The starting design is a nanobody set against the helices and loops of a glutaredoxin domain-containing protein from Flavobacteriaceae.

Target sequence: MKKSTAIILFLMLCLGQQLSAQQNQSKTTPVSEKKVMIVYGSDECHHCTDTKKYLKENNIEFVFYDIDKNQEALKEMLFKLKNANISLNNLSIPVIDKQGVIFTNDIPFEAFLKKLN

Starting nanobody: EVQLVESGGGLVQPGGSLRLSCAASGFTFSDYGMSWVRQAPGKGLEWIGRITTGGSTLYNPSLQSLVTISRDNSKNTLYLQMNSLRAEDTATYYCARGSAFSESVSPYWGQGTTVTVSS

Computed backbone of the complex, before any changes:
């Protein structure tokens, strides 16, 4: 199926131009991709440091961006939050992009960490 | 020790304008991005925006038409210009070093300056 099913597959980069699929995402594409979790946070943020420790201890691959030092990472985080309809009111870091699913540190921290699995 | 002191708040009529200042000391101001946040009475913290060391700004989209952040590194001072003020802009305004997003407790460095927009 096009608009979605698969969709998520998908797919490659450049060629989004051929298609198809933004949605993309969609939407849907669902070939399981090896996407690395992205963690947006700060080295001065205790929960951000604890999140990195948790991910390392559980052998979960991730990339960390310090939004206090990296303006482009901050801009990227804000864009993802807007697209996910997540308010900037009472926003708590870290913010997680787990294979396209965006969520924040907005629940009790132990429950937040469990969402990273 | 890092100190940030906000000033310029007060009572203003709807439709008015106000410029807030933040005096920084205890660190090399020009080496840090700076942010503004606000807290209306009884409400949570609302991020207003950030300015980089080079002067580039990013704003909360809901506020970007109302505010302008600037800095003067020679005076170690951060500014927030607000225009067309409304009753819902009544809040205590804080400046902060960095992006000022809370992870559990906000690291706000100043005491805040209160703006009251009286309708």
């Amino acid at each position: 199926m096009k608009k979605s099913t698969a969709i998520i597959l998908f797919l490659m980069l450049c060629l989004g131009q051929q298609l198809s699929a933004q949605q993309n995402q969609s939407k849907t594409t669902p070939v399981s991709e090896k996407k690395v979790m992205i963690v947006y946070g700060s080295d001065e943020c205790h929960h951000c440091t604890d999140t990195k420790k948790y991910l390392k201890e559980n052998n979960i691959e991730f990339v960390f961006y310090d939004i206090d030092k990296n303006q482009e990472a901050l801009k990227e985080m804000l864009f993802k939050l807007k697209n996910a309809n997540i308010s900037l009111n009472n926003l708590s870091i870290p913010v997680i992009d787990k294979q396209g699913v965006i969520f924040t540190n907005d629940i009790p921290f132990e429950a937040f960490l469990k969402k990273l699995n | 020790e890092v100190q940030l002191v906000e000033s310029g708040g007060g009572l203003v009529q709807p439709g008015g304008s106000l410029r807030l200042s933040c005096a920084a000391s205890g660190f090399t101001f020009s080496d840090y991005g700076m942010s503004w946040v606000r807290q209306a009475p009884g409400k949570g913290l609302e991020w207003i925006g950030r300015i980089t060391t080079g002067g580039s700004t990013l704003y909360n989209p809901s506020l970007q038409s109302l505010v302008t952040i600037s800095r003067d590194n020679s005076k170690n001072t951060l500014y927030l210009q607000m225009n067309s003020l409304r009753a819902e802009d009544t809040a205590t305004y804080y400046c902060a070093r960095g992006s000022a997003f809370s992870e559990s407790v906000s690291p706000y460095w100043g005491q805040g300056t209160t703006v009251t927009v009286s309708s």

Structures and effects alike come from computer predictions, with no experimental confirmation. Numbering is sequential along each chain and follows no antibody scheme.

In the binder's CDR3 loop, Phe101 nestles among target Ile67, Leu74, Met77, Leu91 and Ile93, Ser99 hydrogen-bonds to target Asp68, and Arg97 forms a salt bridge with target Glu44. In CDR2, Arg50 bonds to the target backbone, while Thr52 and Leu58 lie along the target helix bearing Gln71, Leu74 and Leu78. Framework residues Leu45, Trp47 and Asn60 meet the target loop around Leu88 and Asn90. Each mutant alters the reference, meaning the best binder so far, and is compared with it.

What does p.Ser56Thr/p.Arg97Tyr do to the starting design?

Prediction: The modelled interaction gets weaker. Ser56 only grazes target Gln71, whereas Arg97 pairs with target Glu44 through a charge that tyrosine lacks. Losing that pairing may matter, but the mutant cannot be placed reliably.

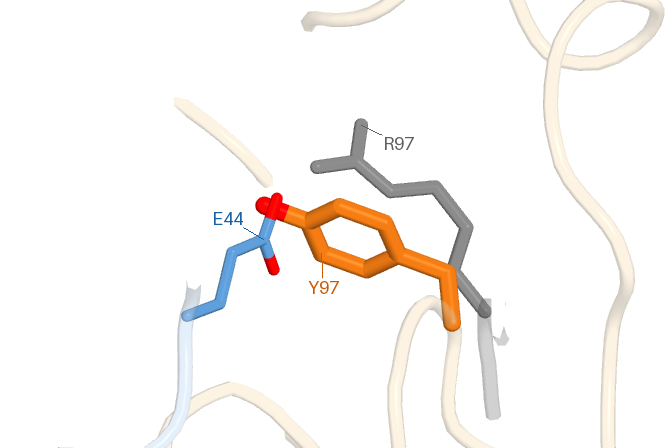
The p.Arg97Tyr substitution beside target Glu44, with the old side chain gray, the new one orange and the target blue. Throughout, dashed lines are the polar contacts of just the one model drawn; the description keeps to bonds found in a majority of the models.

How does p.Asp31Ser/p.Gly98Ile fare?

Prediction: Predicted affinity is much lower. Asp31 in CDR1 has no lasting target contact, and Gly98 in CDR3 just reaches target Asp68. A branched isoleucine could crowd that spot, although its new contacts are uncertain.

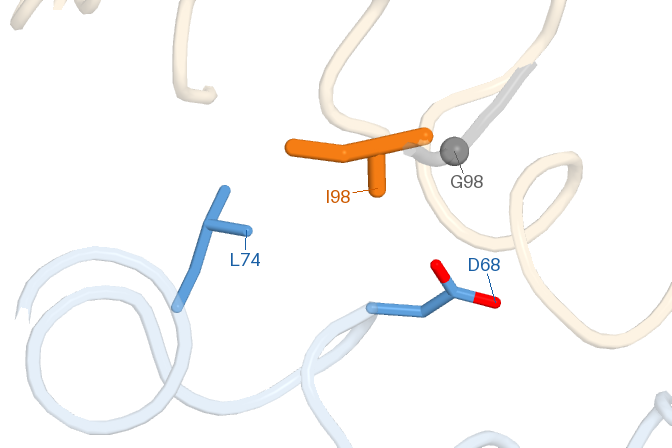
The p.Gly98Ile substitution, overlaid on the reference pose, with target Asp68 and Leu74.

What follows from p.Arg50His/p.Gly98Tyr?

Prediction: The pair is expected to reduce affinity. Histidine may be too short for Arg50's bonds to the backbone of target Ile67 and Asp68, while tyrosine adds a ring where Gly98 skims Asp68. No dependable structure separates these explanations.

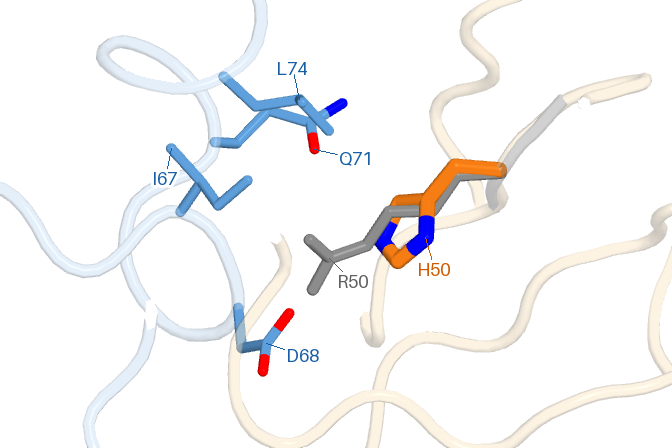
The p.Arg50His substitution, overlaid on the reference pose, with target Ile67, Asp68, Gln71 and Leu74.

Does p.Thr57Ala/p.Gly98Phe help or harm?

Prediction: It is predicted to be harmful, and its placement is unclear. Thr57 in CDR2 has no regular target partner, so suspicion falls on the bulky phenylalanine replacing glycine near target Asp68.

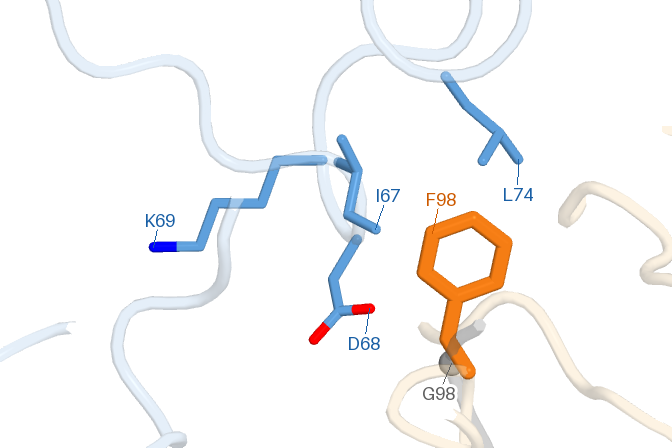
The p.Gly98Phe substitution with target Ile67, Asp68, Lys69 and Leu74.

What is the effect of p.Arg50Lys/p.Ser99Glu?

Prediction: There is a large predicted loss, with no settled binding position. Lysine keeps Arg50's charge but lacks the forked end suited to bonding the target backbone. Glutamate replaces Ser99's hydroxyl with a charge that target Asp68 would probably repel.

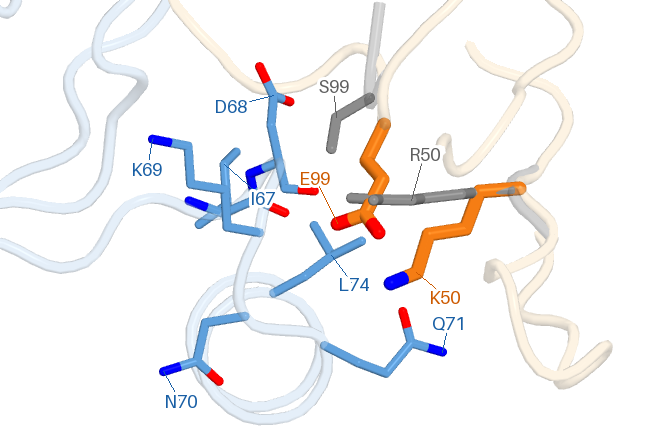
The p.Arg50Lys/p.Ser99Glu pair, overlaid on the reference pose, with target Ile67 through Gln71 and Leu74.

How does p.Gly98Asn/p.Val105Ser compare?

Prediction: Predicted affinity is higher, and this mutant becomes the reference. Where glycine only brushes target Asp68, Asn98 rests against it and hydrogen-bonds to target Glu44. Ser105, replacing a CDR3 valine with no stable contact, bonds to the Glu44 backbone and touches target Cys45. Both small polar groups seem suited to this acidic area, and either could be responsible.

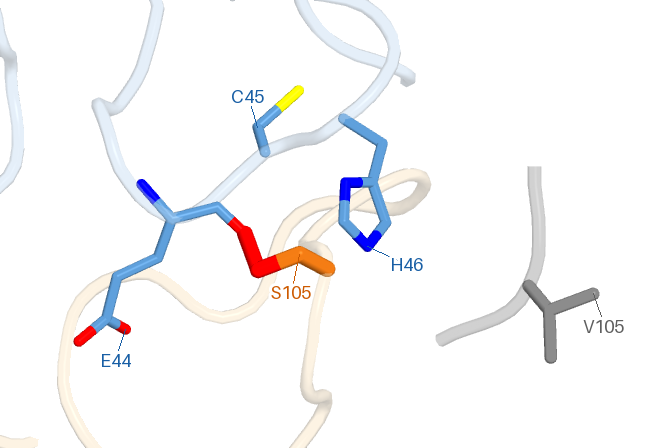
The p.Val105Ser substitution with target Glu44, Cys45 and His46, the old binder overlaid on the new pose.

What happens with p.Arg50Tyr/p.Ser104Asn?

Prediction: The modelled interaction gets weaker. Tyr50 still leans on target Leu74 but loses arginine's bonds to the backbone of target Ile67 and Asp68, a plausible cause. Binder position 104 merely trades glancing contact with target Glu44 and Cys45 for a light touch on His47.

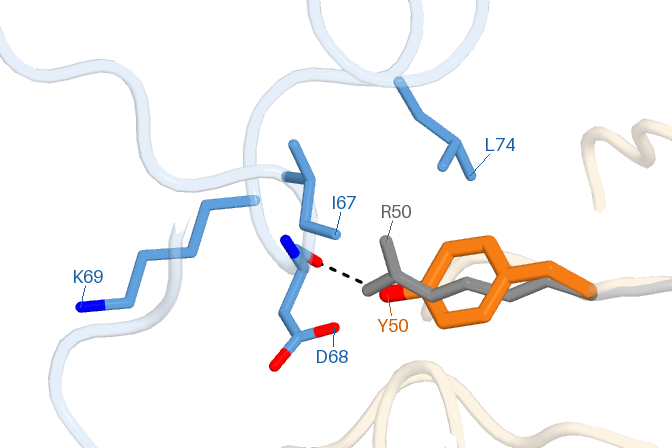
The p.Arg50Tyr substitution with target Ile67, Asp68 and Leu74, the old binder overlaid on the new pose.

Which way does p.Arg50Glu/p.Arg97Tyr move the design?

Prediction: It is expected to reduce affinity sharply. Both arginines face acidic target residues, Asp68 and Glu44 respectively. Reversing one charge and removing the other probably spoils that match, though the resulting arrangement is uncertain.

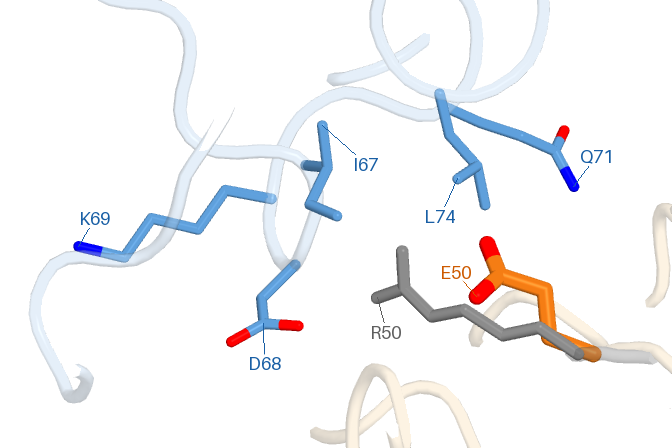
The p.Arg50Glu substitution with target Ile67, Asp68, Gln71 and Leu74.

What does p.Thr57Lys/p.Asn98Trp bring?

Prediction: It brings a large predicted loss and no trustworthy pose. Thr57 only skims target Gln71, but Asn98 bonds to target Glu44 and sits against Asp68. Tryptophan may be too big there, in keeping with the other bulky replacements at binder position 98.

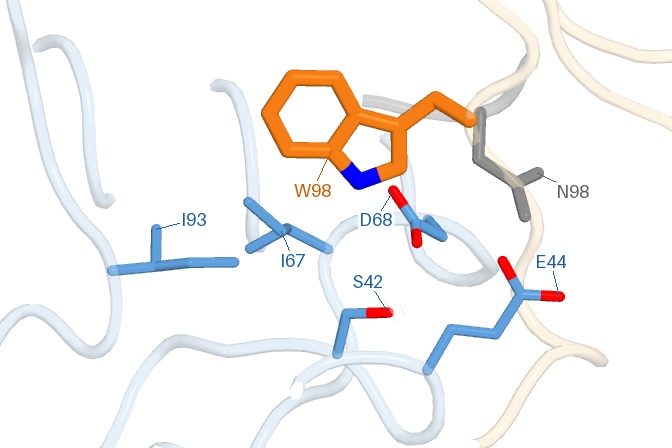
The p.Asn98Trp substitution, overlaid on the reference pose, with target Glu44, Ile67 and Asp68.

How does the binder respond to p.Leu58Gly/p.Ser106Tyr?

Prediction: Predicted affinity is far lower. Glycine gives up Leu58's contacts with target Gln71, Leu74, Lys75 and Leu78. Tyr106, unlike the serine it replaces, reaches target Ser42 and Ile93 and bonds to Asp68, while binder Arg50 stops packing against Asp68. The added contacts apparently cannot repay the losses, or are themselves disruptive.

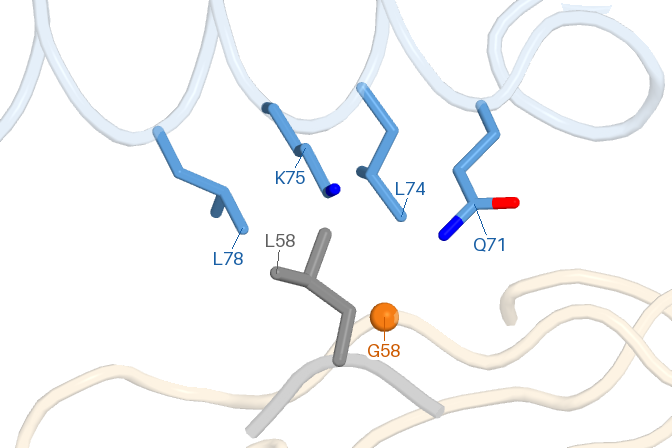
The p.Leu58Gly substitution with target Gln71, Leu74, Lys75 and Leu78.

What comes of p.Thr52Asp/p.Pro107Gly?

Prediction: The pair is expected to enhance affinity and is carried into the reference. Asp52 lies against target Gln71 as threonine does, and CDR3 position 107 has no steady contact either way, so direct contacts do not explain the gain. Binder Arg50 and the Ser56 backbone gain hydrogen bonds to Gln71, while Arg50 releases the backbone of target Ile67, suggesting that CDR2 settles differently.

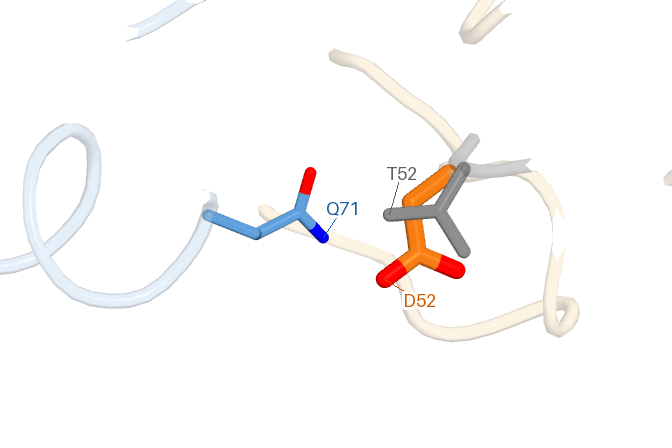
The p.Thr52Asp substitution beside target Gln71.

Where does p.Ser99Trp/p.Phe101Ser stand?

Prediction: The modelled interaction gets much weaker, with no clear pose. Tryptophan removes the hydroxyl that bonds to target Asp68, and serine is probably too small and polar to fill Phe101's hydrophobic site. Either could do the damage.

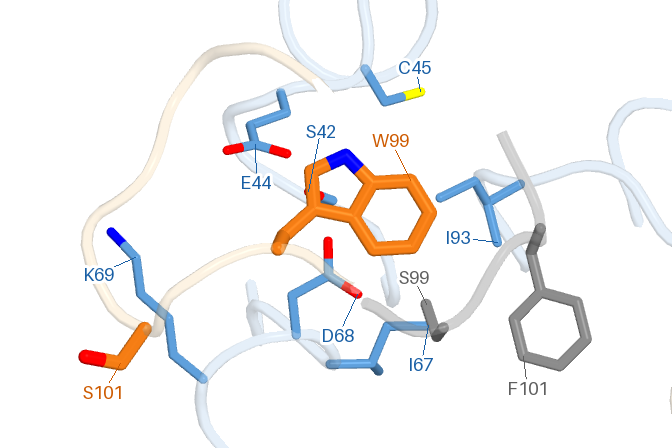
The p.Ser99Trp/p.Phe101Ser pair, overlaid on the reference pose, with target Glu44, Ile67, Asp68 and Ile93.

What is expected of p.Arg97Lys/p.Phe101Glu?

Prediction: It is predicted to be very harmful. Arg97 now hardly reaches target Glu44, and lysine preserves its charge. The likelier cause is a carboxylate replacing the ring among target Ile67, Leu74, Met77, Leu91 and Ile93, though the mutant's own contacts are unresolved.

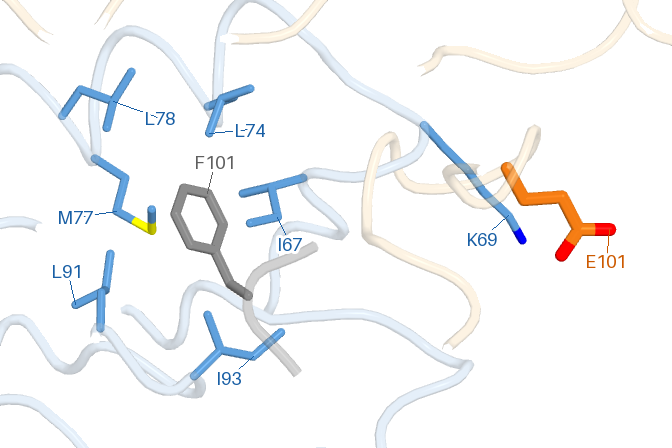
The p.Phe101Glu substitution, overlaid on the reference pose, with target Ile67, Leu74, Met77, Leu91 and Ile93.

How does p.Arg50His/p.Thr57Ser perform?

Prediction: It is predicted to be harmless but no real improvement, so the reference stays. His50 loses the bond to the backbone of target Asp68, yet still bonds to Gln71 and touches Leu74. Ser57 grazes target Gln71 as threonine does, and binder Phe101 gains contact with target Leu78. The retained and added contacts may offset the lost bond.

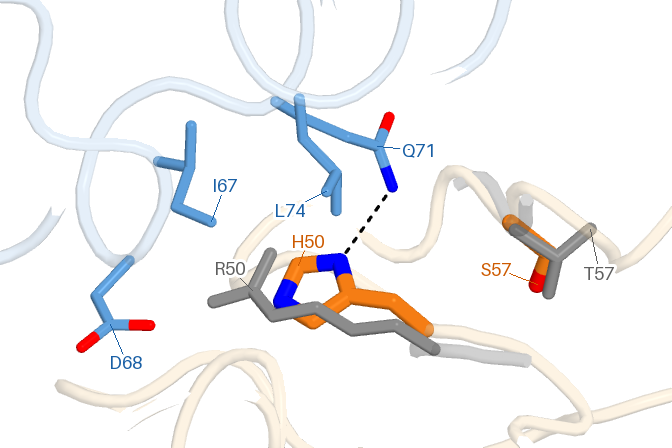
The p.Arg50His/p.Thr57Ser pair with target Ile67, Asp68, Gln71 and Leu74.

What results from p.Arg50Ser/p.Arg97Asn?

Prediction: Predicted affinity is much lower, and the binder's position is uncertain. Serine is probably too short to span target Asp68, Gln71 and Leu74 as Arg50 does. Asn97 also removes a positive charge near target Glu44.

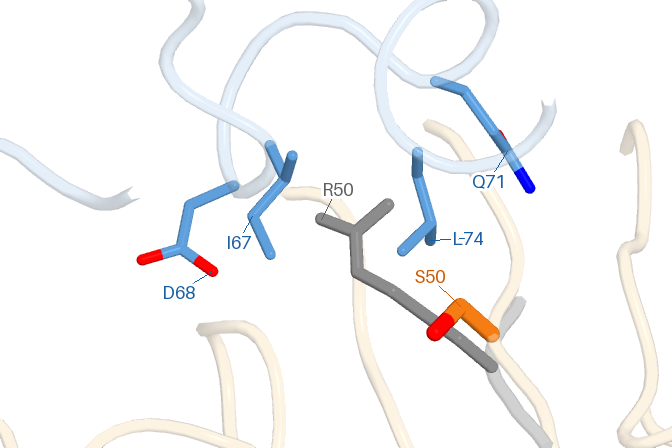
The p.Arg50Ser substitution, overlaid on the reference pose, with target Ile67, Asp68, Gln71 and Leu74.

Does p.Ser99Ile/p.Glu103Gly shift the balance?

Prediction: There is a predicted loss. Ile99 keeps the backbone bond to target Asp68 and packs against Ile67, Asp68 and Leu74, but lacks serine's side-chain bond. Gly103 drops faint contacts with target His47 and Ser92 and may loosen CDR3. The extra packing seems insufficient to compensate.

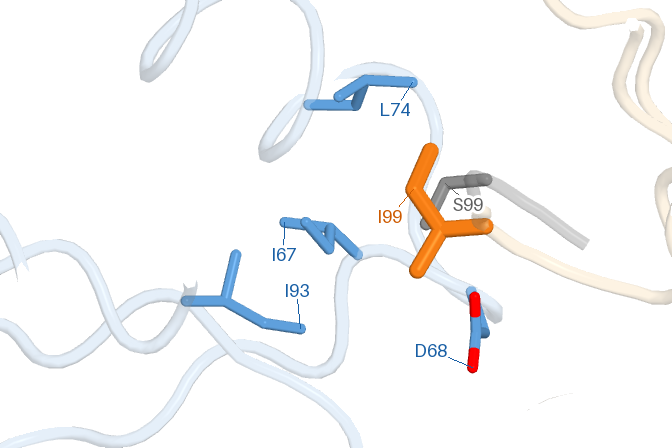
The p.Ser99Ile substitution with target Ile67, Asp68, Leu74 and Ile93.

How does p.Asp52Thr/p.Glu103His turn out?

Prediction: It is expected to reduce affinity greatly. The restored Thr52 still touches target Gln71, but binder Arg50 and Ser56 lose their bonds to it. Arg50 also leaves target Leu74 and regains the Ile67 backbone. This hints that Asp52 supports the bonding around Gln71, although His103, which loses light contact with target His47 and Ser92, may share the blame.

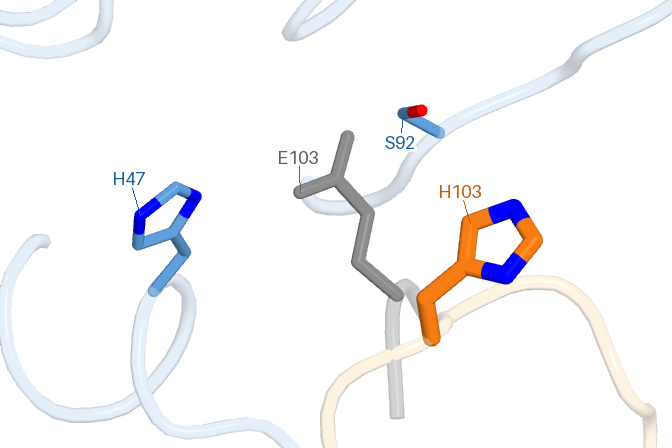
The p.Glu103His substitution with target His47 and Ser92.

The best design overall carries p.Thr52Asp/p.Gly98Asn/p.Val105Ser/p.Pro107Gly. Its interface is confidently modelled, and its predicted affinity is far higher than that of the start.

Final nanobody: EVQLVESGGGLVQPGGSLRLSCAASGFTFSDYGMSWVRQAPGKGLEWIGRIDTGGSTLYNPSLQSLVTISRDNSKNTLYLQMNSLRAEDTATYYCARNSAFSESSSGYWGQGTTVTVSS

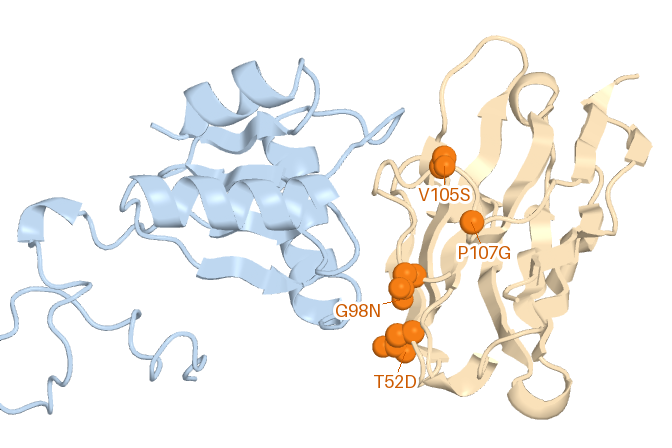
The whole final complex, with the target pale blue, the binder pale orange and side chains that differ from the start as orange spheres.

The predictions favor a binder with a hydrophobic center and well-placed polar groups around it. Phe101 supplies a ring for the target's Ile67, Leu74, Met77, Leu91 and Ile93, and Leu58 covers the adjoining helix. The binder's framework, including Leu45, Trp47 and Asn60, holds the target loop from Leu88 to Asn90, though no mutant tests those positions.

At target Glu44 and Asp68, the favored partners are compact, neutral hydrogen bonders, Asn98 and Ser99. Binder position 50 does best with a side chain that can bond to target Gln71 while touching Leu74: arginine, or histidine in the improved background. Asp52 and the Ser56 backbone complete that patch. Ser105 and Gly107 each arrive in a favorable pair, but neither holds a steady contact in the final complex, so their separate value is unknown.

The predictions disfavor bulky residues at binder position 98, acidic or large hydrophobic ones at 99, small polar or acidic ones at 101, and glycine at 58. Mutants with lysine, tyrosine, glutamate or serine at 50, or without Arg97 or Glu103, also fall behind. Because every mutant carries two substitutions, each of these single-position preferences remains an inference.